# Substitutions in a minibinder against a Saccharopolyspora PASTA domain protein

## The starting design

The target is a PASTA domain-containing protein from Saccharopolyspora, possibly a single domain of it, and the binder has 94 residues.

Target: MRESSGRGRYLDYYGDPRPIPDLVGRTPPEALAVANAVGVEVVVGGPDGDPRPLRRDHGRIQRQHPAAGQPIGQTSWVVVWPAE

Starting binder: SRYRFEYREVDGAVRVTVEVDSEGEVDDAADEAVEDILRRYPDERPIPAFIKVRLRSGEIIWFLVRIRREGDVIRIRIYKQRNYKRMLEEALAQ

Predicted complex (target, then binder):
Amino acid sequence: MRESSGRGRYLDYYGDPRPIPDLVGRTPPEALAVANAVGVEVVVGGPDGDPRPLRRDHGRIQRQHPAAGQPIGQTSWVVVWPAE
Amino acid sequence: SRYRFEYREVDGAVRVTVEVDSEGEVDDAADEAVEDILRRYPDERPIPAFIKVRLRSGEIIWFLVRIRREGDVIRIRIYKQRNYKRMLEEALAQ
């Protein structure tokens, strides 16, 4: 049985600004681990304008937005473009 | 649930689309979608679920949901993104 409060609905809000992590050059598992540590989510920019999951079988991250070092503030997502 | 959820698999992830009448329903619809995902997929999935909430105006608010089993407890993290279209447009303009 799953407890209602134990369903673990957690909204990771960071009150203090934290820099967007540097994900470029990392493998998907590395990028996801780094992003999780700072409380942002990683999505892949799809050609149709909808977000796609970053999968472990993608290549290394080639580009990201927002750029590393910017405050997390207004966004909890980072868009990446992995190698094919 | 008072919302109609449409499911689609995209790149191995689950995408749930729900239409709402007003801004006031967005968070409630997302919460209901998470409950619906849990009922439909009782086993934990390693790939995240995306919730696409479409307002009557055409505005889309995205939620990413990660579900993780920790013993007998299921931990759920929900990441809301209102401005995804704008964020992507900014990225592509660079």

All structures and binding outcomes here come from computation, and none has been measured.

Binder Phe50, Trp62 and Tyr84 gather around target Pro51 and Trp77. Salt bridges surround them, joining binder Asp11 to target Arg52, binder Arg15 and Lys52 to target Asp50, and binder Arg66 to target Glu41. The binder's strand 5 runs beside the target's N-terminal segment, and its helix 2 reaches target Arg63, His65 and Trp81.

Each trial alters the working design, meaning the best so far, and is compared with it. Substitutions carry forward only when they improve on it.

## The patch around target Pro51 and Trp77

Trial 1. F50L+K80D+Y84E makes the binder a far poorer predicted partner for the target. No reliable pose emerges, so the new contacts are unknown. Binder Phe50 and Tyr84 both cover target Val43, Pro51 and Trp77 in the working design, while binder Lys80 only grazes that tryptophan. Removing both rings and adding acids probably spoils this nonpolar patch.

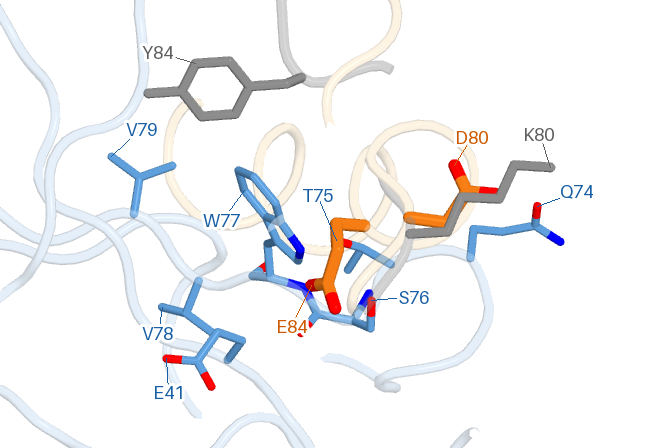
Y84E and K80D laid onto the earlier pose near target Glu41, Trp77 and Val79, with old side chains gray, new ones orange and target residues blue. Here and below, any dashes link polar atoms that lie close in one sampled model; the text goes by what most predictions agree on, which may be fewer bonds.

Trial 2. E35L+F50H+K52I is likely to be very detrimental to binding, and the complex cannot be modelled with confidence. Binder Glu35 can no longer form salt bridges with target Arg7 and Arg9, nor binder Lys52 with target Asp50. Histidine also brings polarity to Phe50's largely nonpolar site. Any of these could contribute.

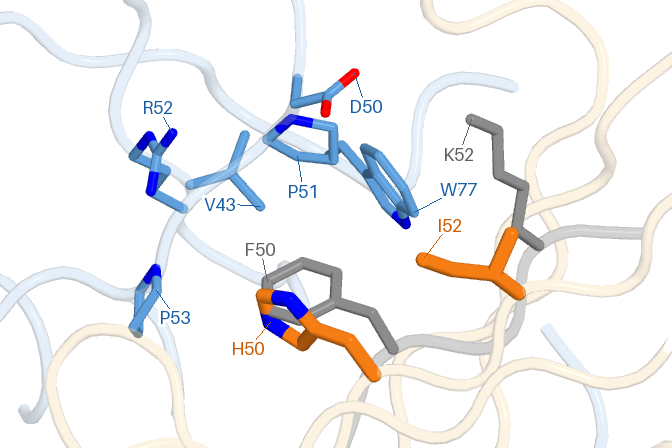
F50H and K52I near target Val43, Asp50, Pro51 and Trp77.

Trial 3. D31S+I78V+Q81V makes the design bind worse in the prediction. Binder Ser31 gains a hydrogen bond to target Arg2, and binder Val78 reaches target Leu11. However, valine cannot keep binder Gln81's hydrogen bond to target Thr75, and binder Phe50 and Trp62 lose touch with target Trp77. These central losses may outweigh the peripheral gains.

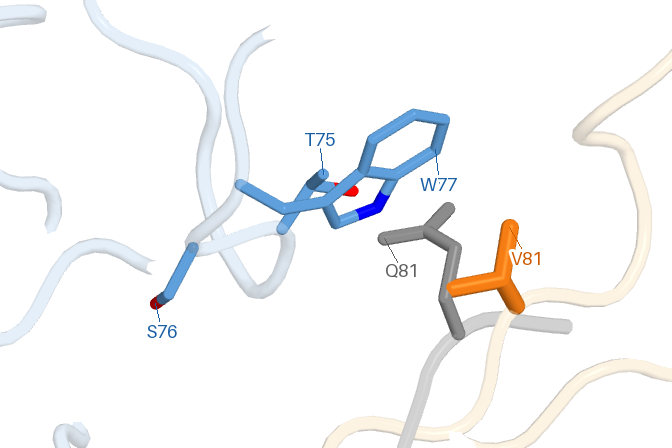
Q81V beside target Thr75, Ser76 and Trp77.

## Helix 2 and the charged rim

Trial 4. With D11I+Q81H+A91R in place, predicted binding is far weaker, with no dependable pose. Isoleucine removes the charge that pairs binder Asp11 with target Arg52, and histidine reshapes the binder side chain facing target Thr75. Arginine at binder position 91 would put a long, positive group beside target Arg63, plausibly causing crowding and repulsion.

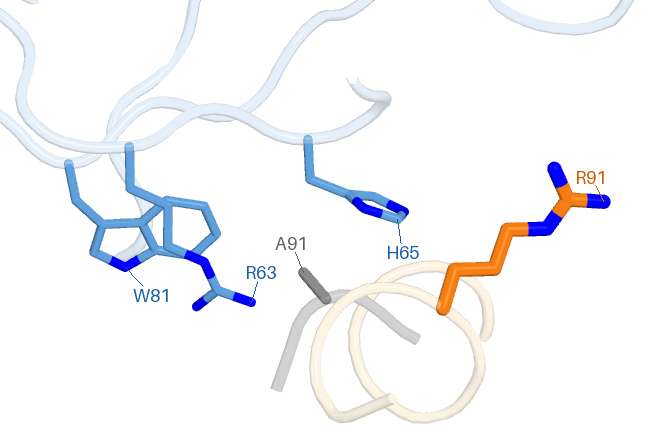
A91R laid onto the earlier pose near target Arg63, His65 and Trp81.

Trial 5. For E35K+R66K+A91D, computed binding goes down. Binder Lys66 keeps the salt bridge to target Glu41. Binder Asp91 gains one with target Arg63 but gives up alanine's contact with target Trp81. The charge reversal at binder position 35 breaks its links to target Arg7 and Arg9, and strand 5 loses bonds to target Tyr10 and Asp12. The new salt bridge apparently cannot compensate.

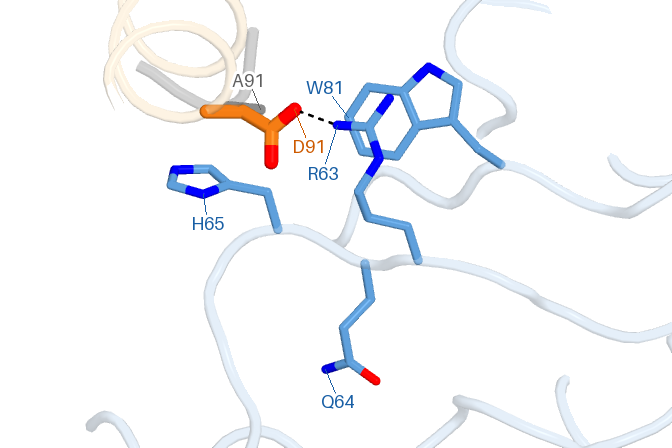
A91D among target Arg63, His65 and Trp81.

Trial 6. F63Y+L88T+A91E yields a far poorer binder in the model, and its placement is uncertain. Binder Phe63 has little target contact to lose, but binder Leu88 and Ala91 both rest against target Trp81. More polar residues may suit that aromatic surface badly.

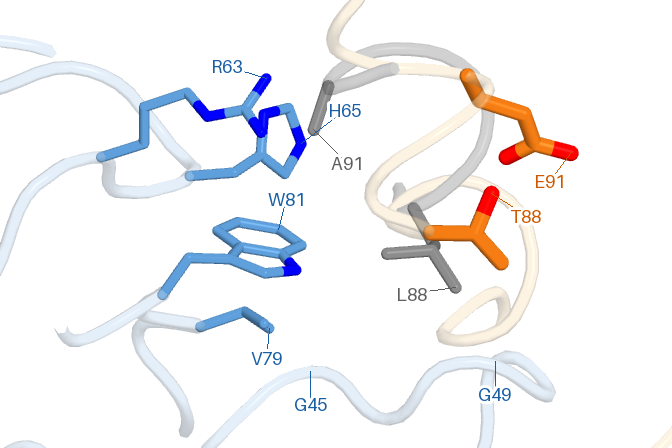
L88T and A91E near target Gly49, Arg63, His65 and Trp81.

Trial 7. R15L+Q81E+Y84F is likely neutral for binding. Binder Phe84 keeps all of tyrosine's contacts, suggesting that the ring matters more than the hydroxyl. Binder Glu81 still hydrogen-bonds to target Thr75. Binder Leu15 gives up the salt bridge to target Asp50, perhaps offset by a new one between binder Arg75 and target Glu3.

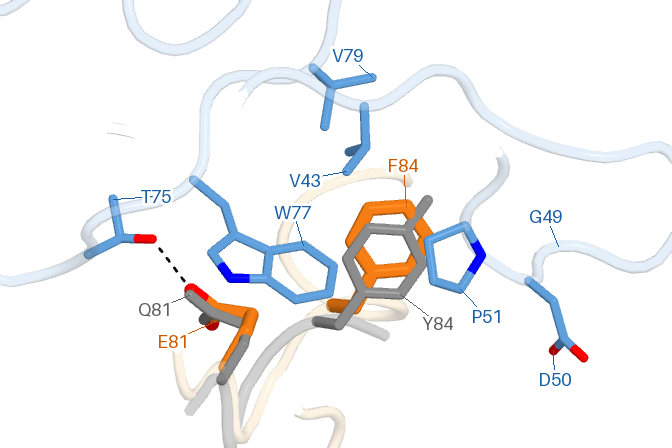
Y84F and Q81E near target Val43, Pro51, Thr75 and Trp77.

## Strand 5 and the target's N terminus

Trial 8. P48L+I78V makes the design bind better in the prediction, and both substitutions enter the working design. Binder Leu48 lies against target Pro53, which proline scarcely reached. Binder Val78 forms a backbone hydrogen bond with target Arg2, where isoleucine had no lasting contact, while strand 5 releases target Tyr10 and Asp12. The added nonpolar contact may help, but I78V also appeared in the weaker trial 3, and neither substitution is isolated.

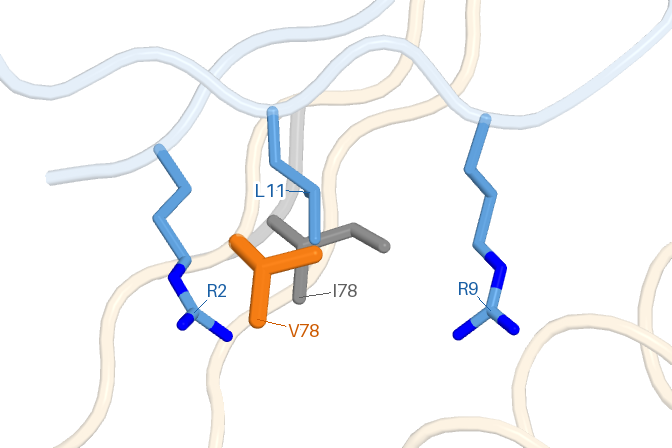
I78V near target Arg2, Arg9 and Leu11.

Trial 9. With E59Q+I76V+Y79T in place, predicted binding is far stronger, and all three carry forward. Binder position 59 stays off the interface, and position 76 keeps its backbone bond to target Ser4. Binder Thr79 stays against target Met1 and Glu41 and hydrogen-bonds to target Trp77 through its side chain, where tyrosine used its backbone. A small polar residue may fit better here, though the contacts hardly explain so large a gain.

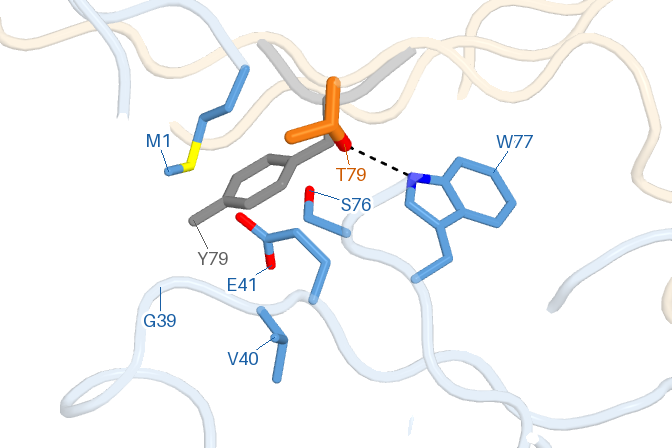
Y79T near target Met1, Glu41 and Trp77.

Trial 10. For I74T+E90W+L92E, computed binding stays about level. Binder Thr74 loses isoleucine's backbone bond to target Gly6. Binder Trp90 settles against target His65, as binder Gln94 loses its hydrogen bond there. Binder position 92 only brushes target Arg63 either way, so the added acid finds no firm partner.

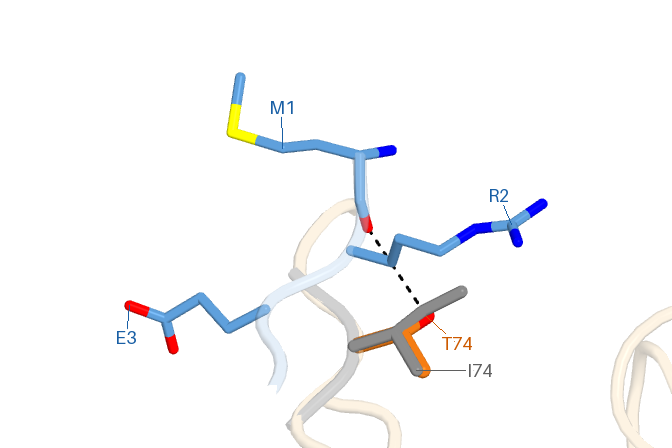
I74T near target Met1, Arg2 and Glu3, with the old binder laid onto the new pose.

Trial 11. F50Y+V76N+T79I makes the binder a far poorer predicted partner. Binder Asn76 adds a hydrogen bond to the backbone of target Gly6, but Ile79 lacks the hydroxyl that bonded to target Trp77. Binder Tyr50 loses contact with target Arg52, and Leu48 leaves target Pro53. Both the missing hydroxyl at 79 and the extra one at 50 are plausible costs.

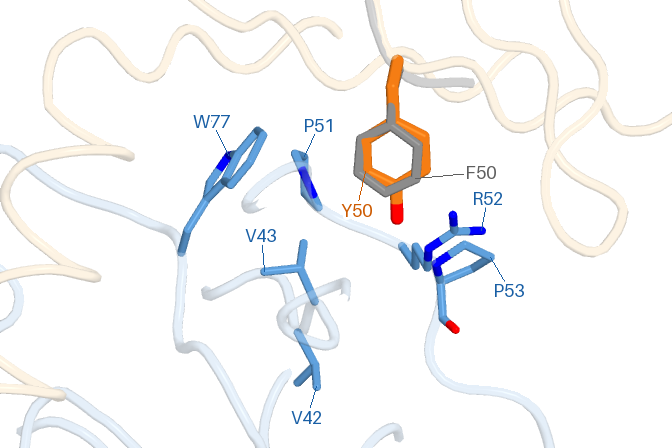
F50Y near target Val43, Pro51, Arg52, Pro53 and Trp77.

Trial 12. R75A+R77W is likely to leave binding much as it is. Binder Ala75 no longer reaches target Ser5. Binder Trp77 trades arginine's salt bridge with target Glu41 for a hydrogen bond, and swaps target Met1 and Asn36 for Gly8. Backbone bonds to target Arg2 and Ser4 also disappear, suggesting that this particular pairing with the N terminus is dispensable.

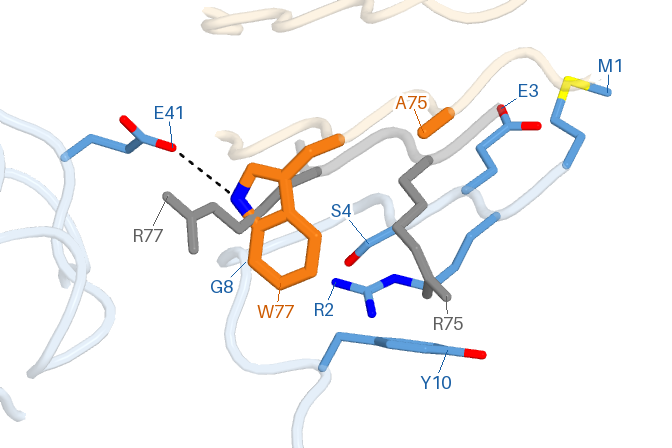
R77W and R75A near target Met1, Ser4, Gly8 and Glu41.

## The Asp11 loop and the junction of strand 5 with helix 2

Trial 13. D11N+D31E+Y84E makes the design bind far worse in the prediction, leaving no trustworthy pose. Neutral asparagine cannot keep binder Asp11's salt bridges to target Arg52 and Arg55, whereas Glu31 retains the charge that paired with target Arg2. As in trial 1, binder Glu84 would replace a ring with an acid beside target Asp50, probably an unfavorable pairing.

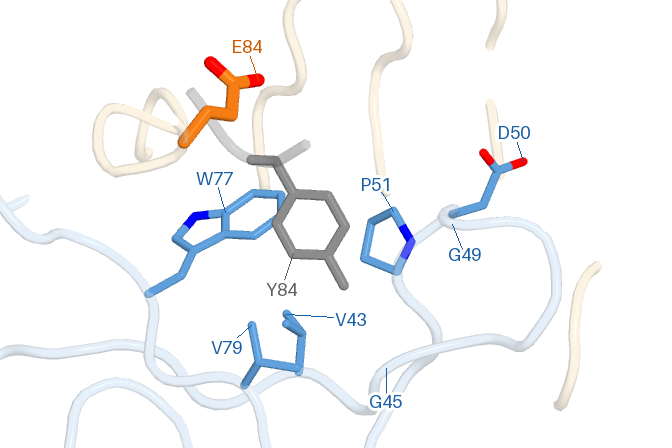
Y84E near target Asp50, Pro51, Trp77 and Val79.

Trial 14. With A13M+R75Q+T79H in place, predicted binding is far weaker. Binder Met13 keeps alanine's contact with target Pro53, and Gln75 drifts from target Ser5. Binder His79 hydrogen-bonds to target Glu41 but holds target Trp77 only through its backbone, while binder Arg77 loses its salt bridge to Glu41. Together with trials 9 and 11, this suggests that threonine's small size and hydroxyl suit position 79.

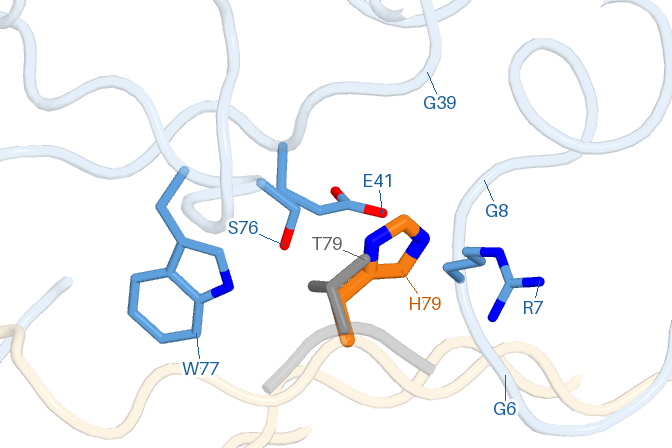
T79H near target Glu41, Ser76 and Trp77.

Trial 15. For P46R+Y84F+A91G, computed binding goes up, and the working design takes all three. Binder Arg46, like proline, has no lasting target contact. Binder Phe84 keeps tyrosine's partners and adds target Val43, Gly45 and Gly49. Binder Gly91 retains the backbone bond to target Arg63 but gives up target His65 and Trp81. A closer fit of the ring is a plausible cause, although Y84F was also part of the neutral trial 7.

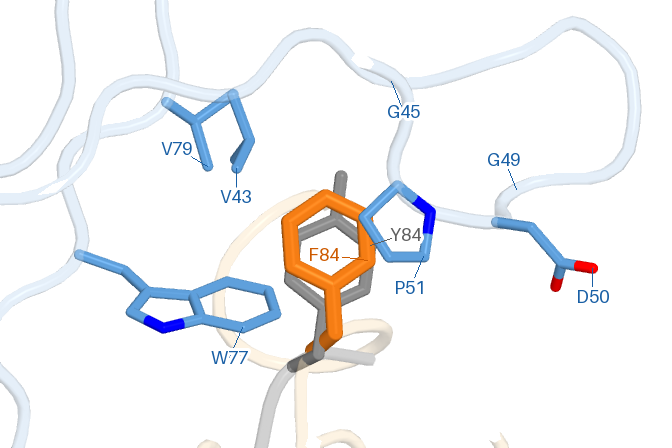
Y84F among target Val43, Gly45, Gly49, Pro51 and Trp77.

Trial 16. V78I+Q81E+G91A gives a roughly equivalent predicted binder, in a shifted pose. Binder Ile78 exchanges contact with target Tyr10 for a backbone bond to target Arg2, and Glu81 preserves the hydrogen bond to target Thr75. Binder Ala91 regains target His65 and Trp81. Glycine at 91 therefore seems inessential to the previous gain.

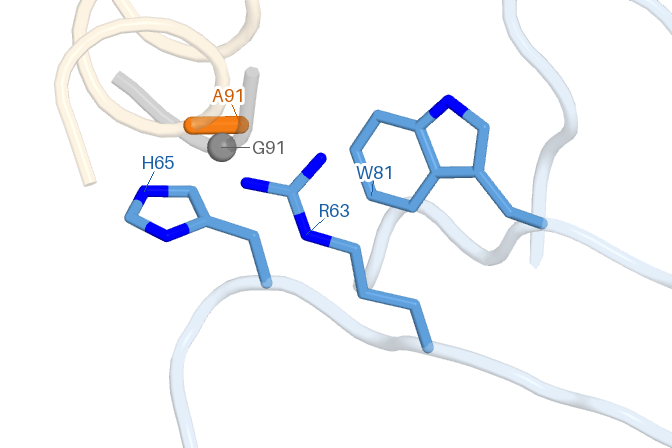
G91A near target Arg63, His65 and Trp81.

## Strand 4 and its neighbors

Trial 17. L64F+R66Q is likely detrimental to binding. Binder Gln66 reduces the salt bridge with target Glu41 to a neutral hydrogen bond, and the bulkier Phe64 leaves Glu41 for target Pro51. The pose shifts, and binder Trp62 loses target Trp77. Both weaker charge pairing and crowding could contribute.

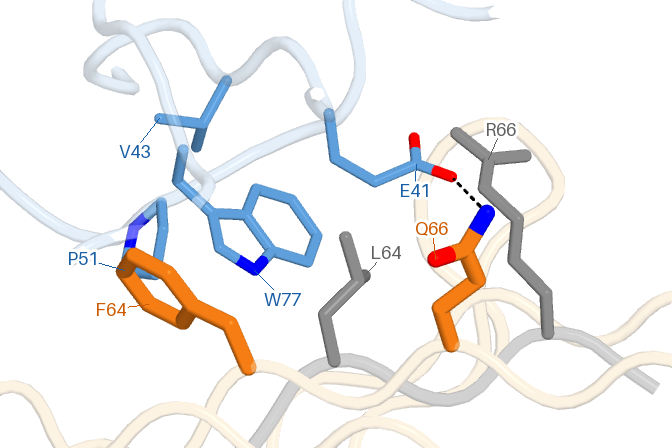
L64F and R66Q near target Glu41, Val43, Pro51 and Trp77.

Trial 18. W62V+Q81W+E90H makes the design bind far worse in the prediction, and no convincing pose forms. Valine is probably too small to replace binder Trp62 across target Asp50, Pro51 and Trp77. Tryptophan adds bulk where binder Gln81 bonded to target Thr75, and histidine may disturb binder Glu90's hydrogen bond to target His65.

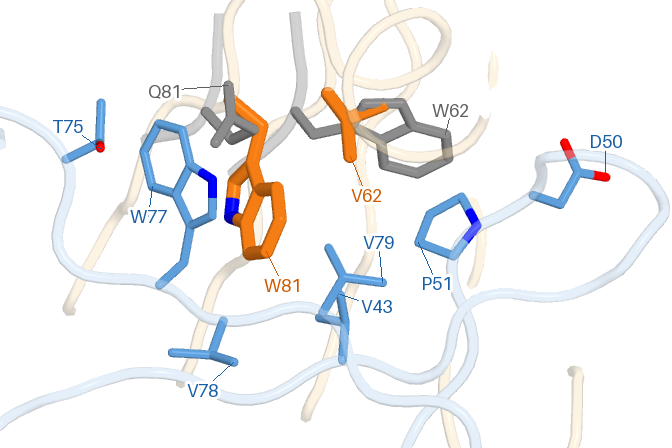
Q81W and W62V near target Asp50, Pro51, Thr75 and Trp77.

## The resulting complex

The best design comes from trial 15 and carries P46R+P48L+E59Q+I76V+I78V+Y79T+Y84F+A91G. Its interface is modelled with confidence, and its predicted binding is far better than the starting design's.

Final binder: SRYRFEYREVDGAVRVTVEVDSEGEVDDAADEAVEDILRRYPDERRILAFIKVRLRSGQIIWFLVRIRREGDVIRVRVTKQRNFKRMLEEGLAQ

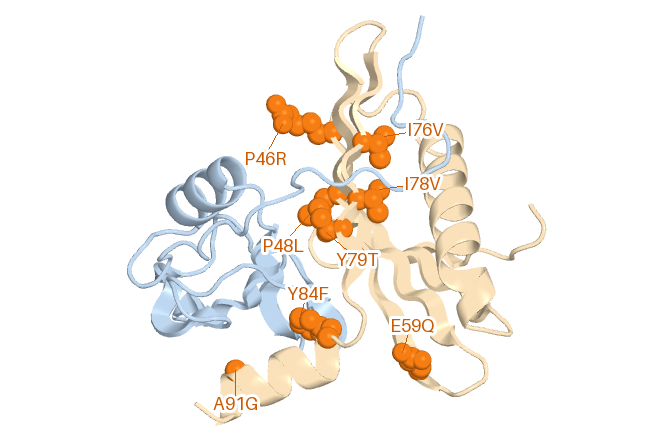
The whole final complex, with the target pale blue, the binder pale orange and side chains that differ from the start as orange spheres.

## What this target wants

Every trial combines substitutions, so the preferences at single positions are inferences.

The predictions favor aromatic cover over target Val43, Pro51 and Trp77, supplied by binder Phe50, Trp62 and Phe84, with tyrosine also workable at 84. Leucines at binder positions 48 and 64 border this patch. Nearby, they favor threonine at binder position 79, bonded to target Trp77, and glutamine or glutamate at 81, bonded to target Thr75.

Around the rim, they favor complementary charges: binder Asp11 facing target Arg52 and Arg55, binder Lys52 facing target Asp50, and a positive residue at binder position 66 facing target Glu41. Binder position 91 does best small, as glycine or alanine. Contacts with the target's N terminus rearrange readily and seem less dependable.

The changes to avoid, on these predictions, are replacing binder Phe50, shrinking Trp62, neutralizing Asp11, placing an acid at 84 or any charge at 91, and putting isoleucine or histidine at 79 or a ring at 81.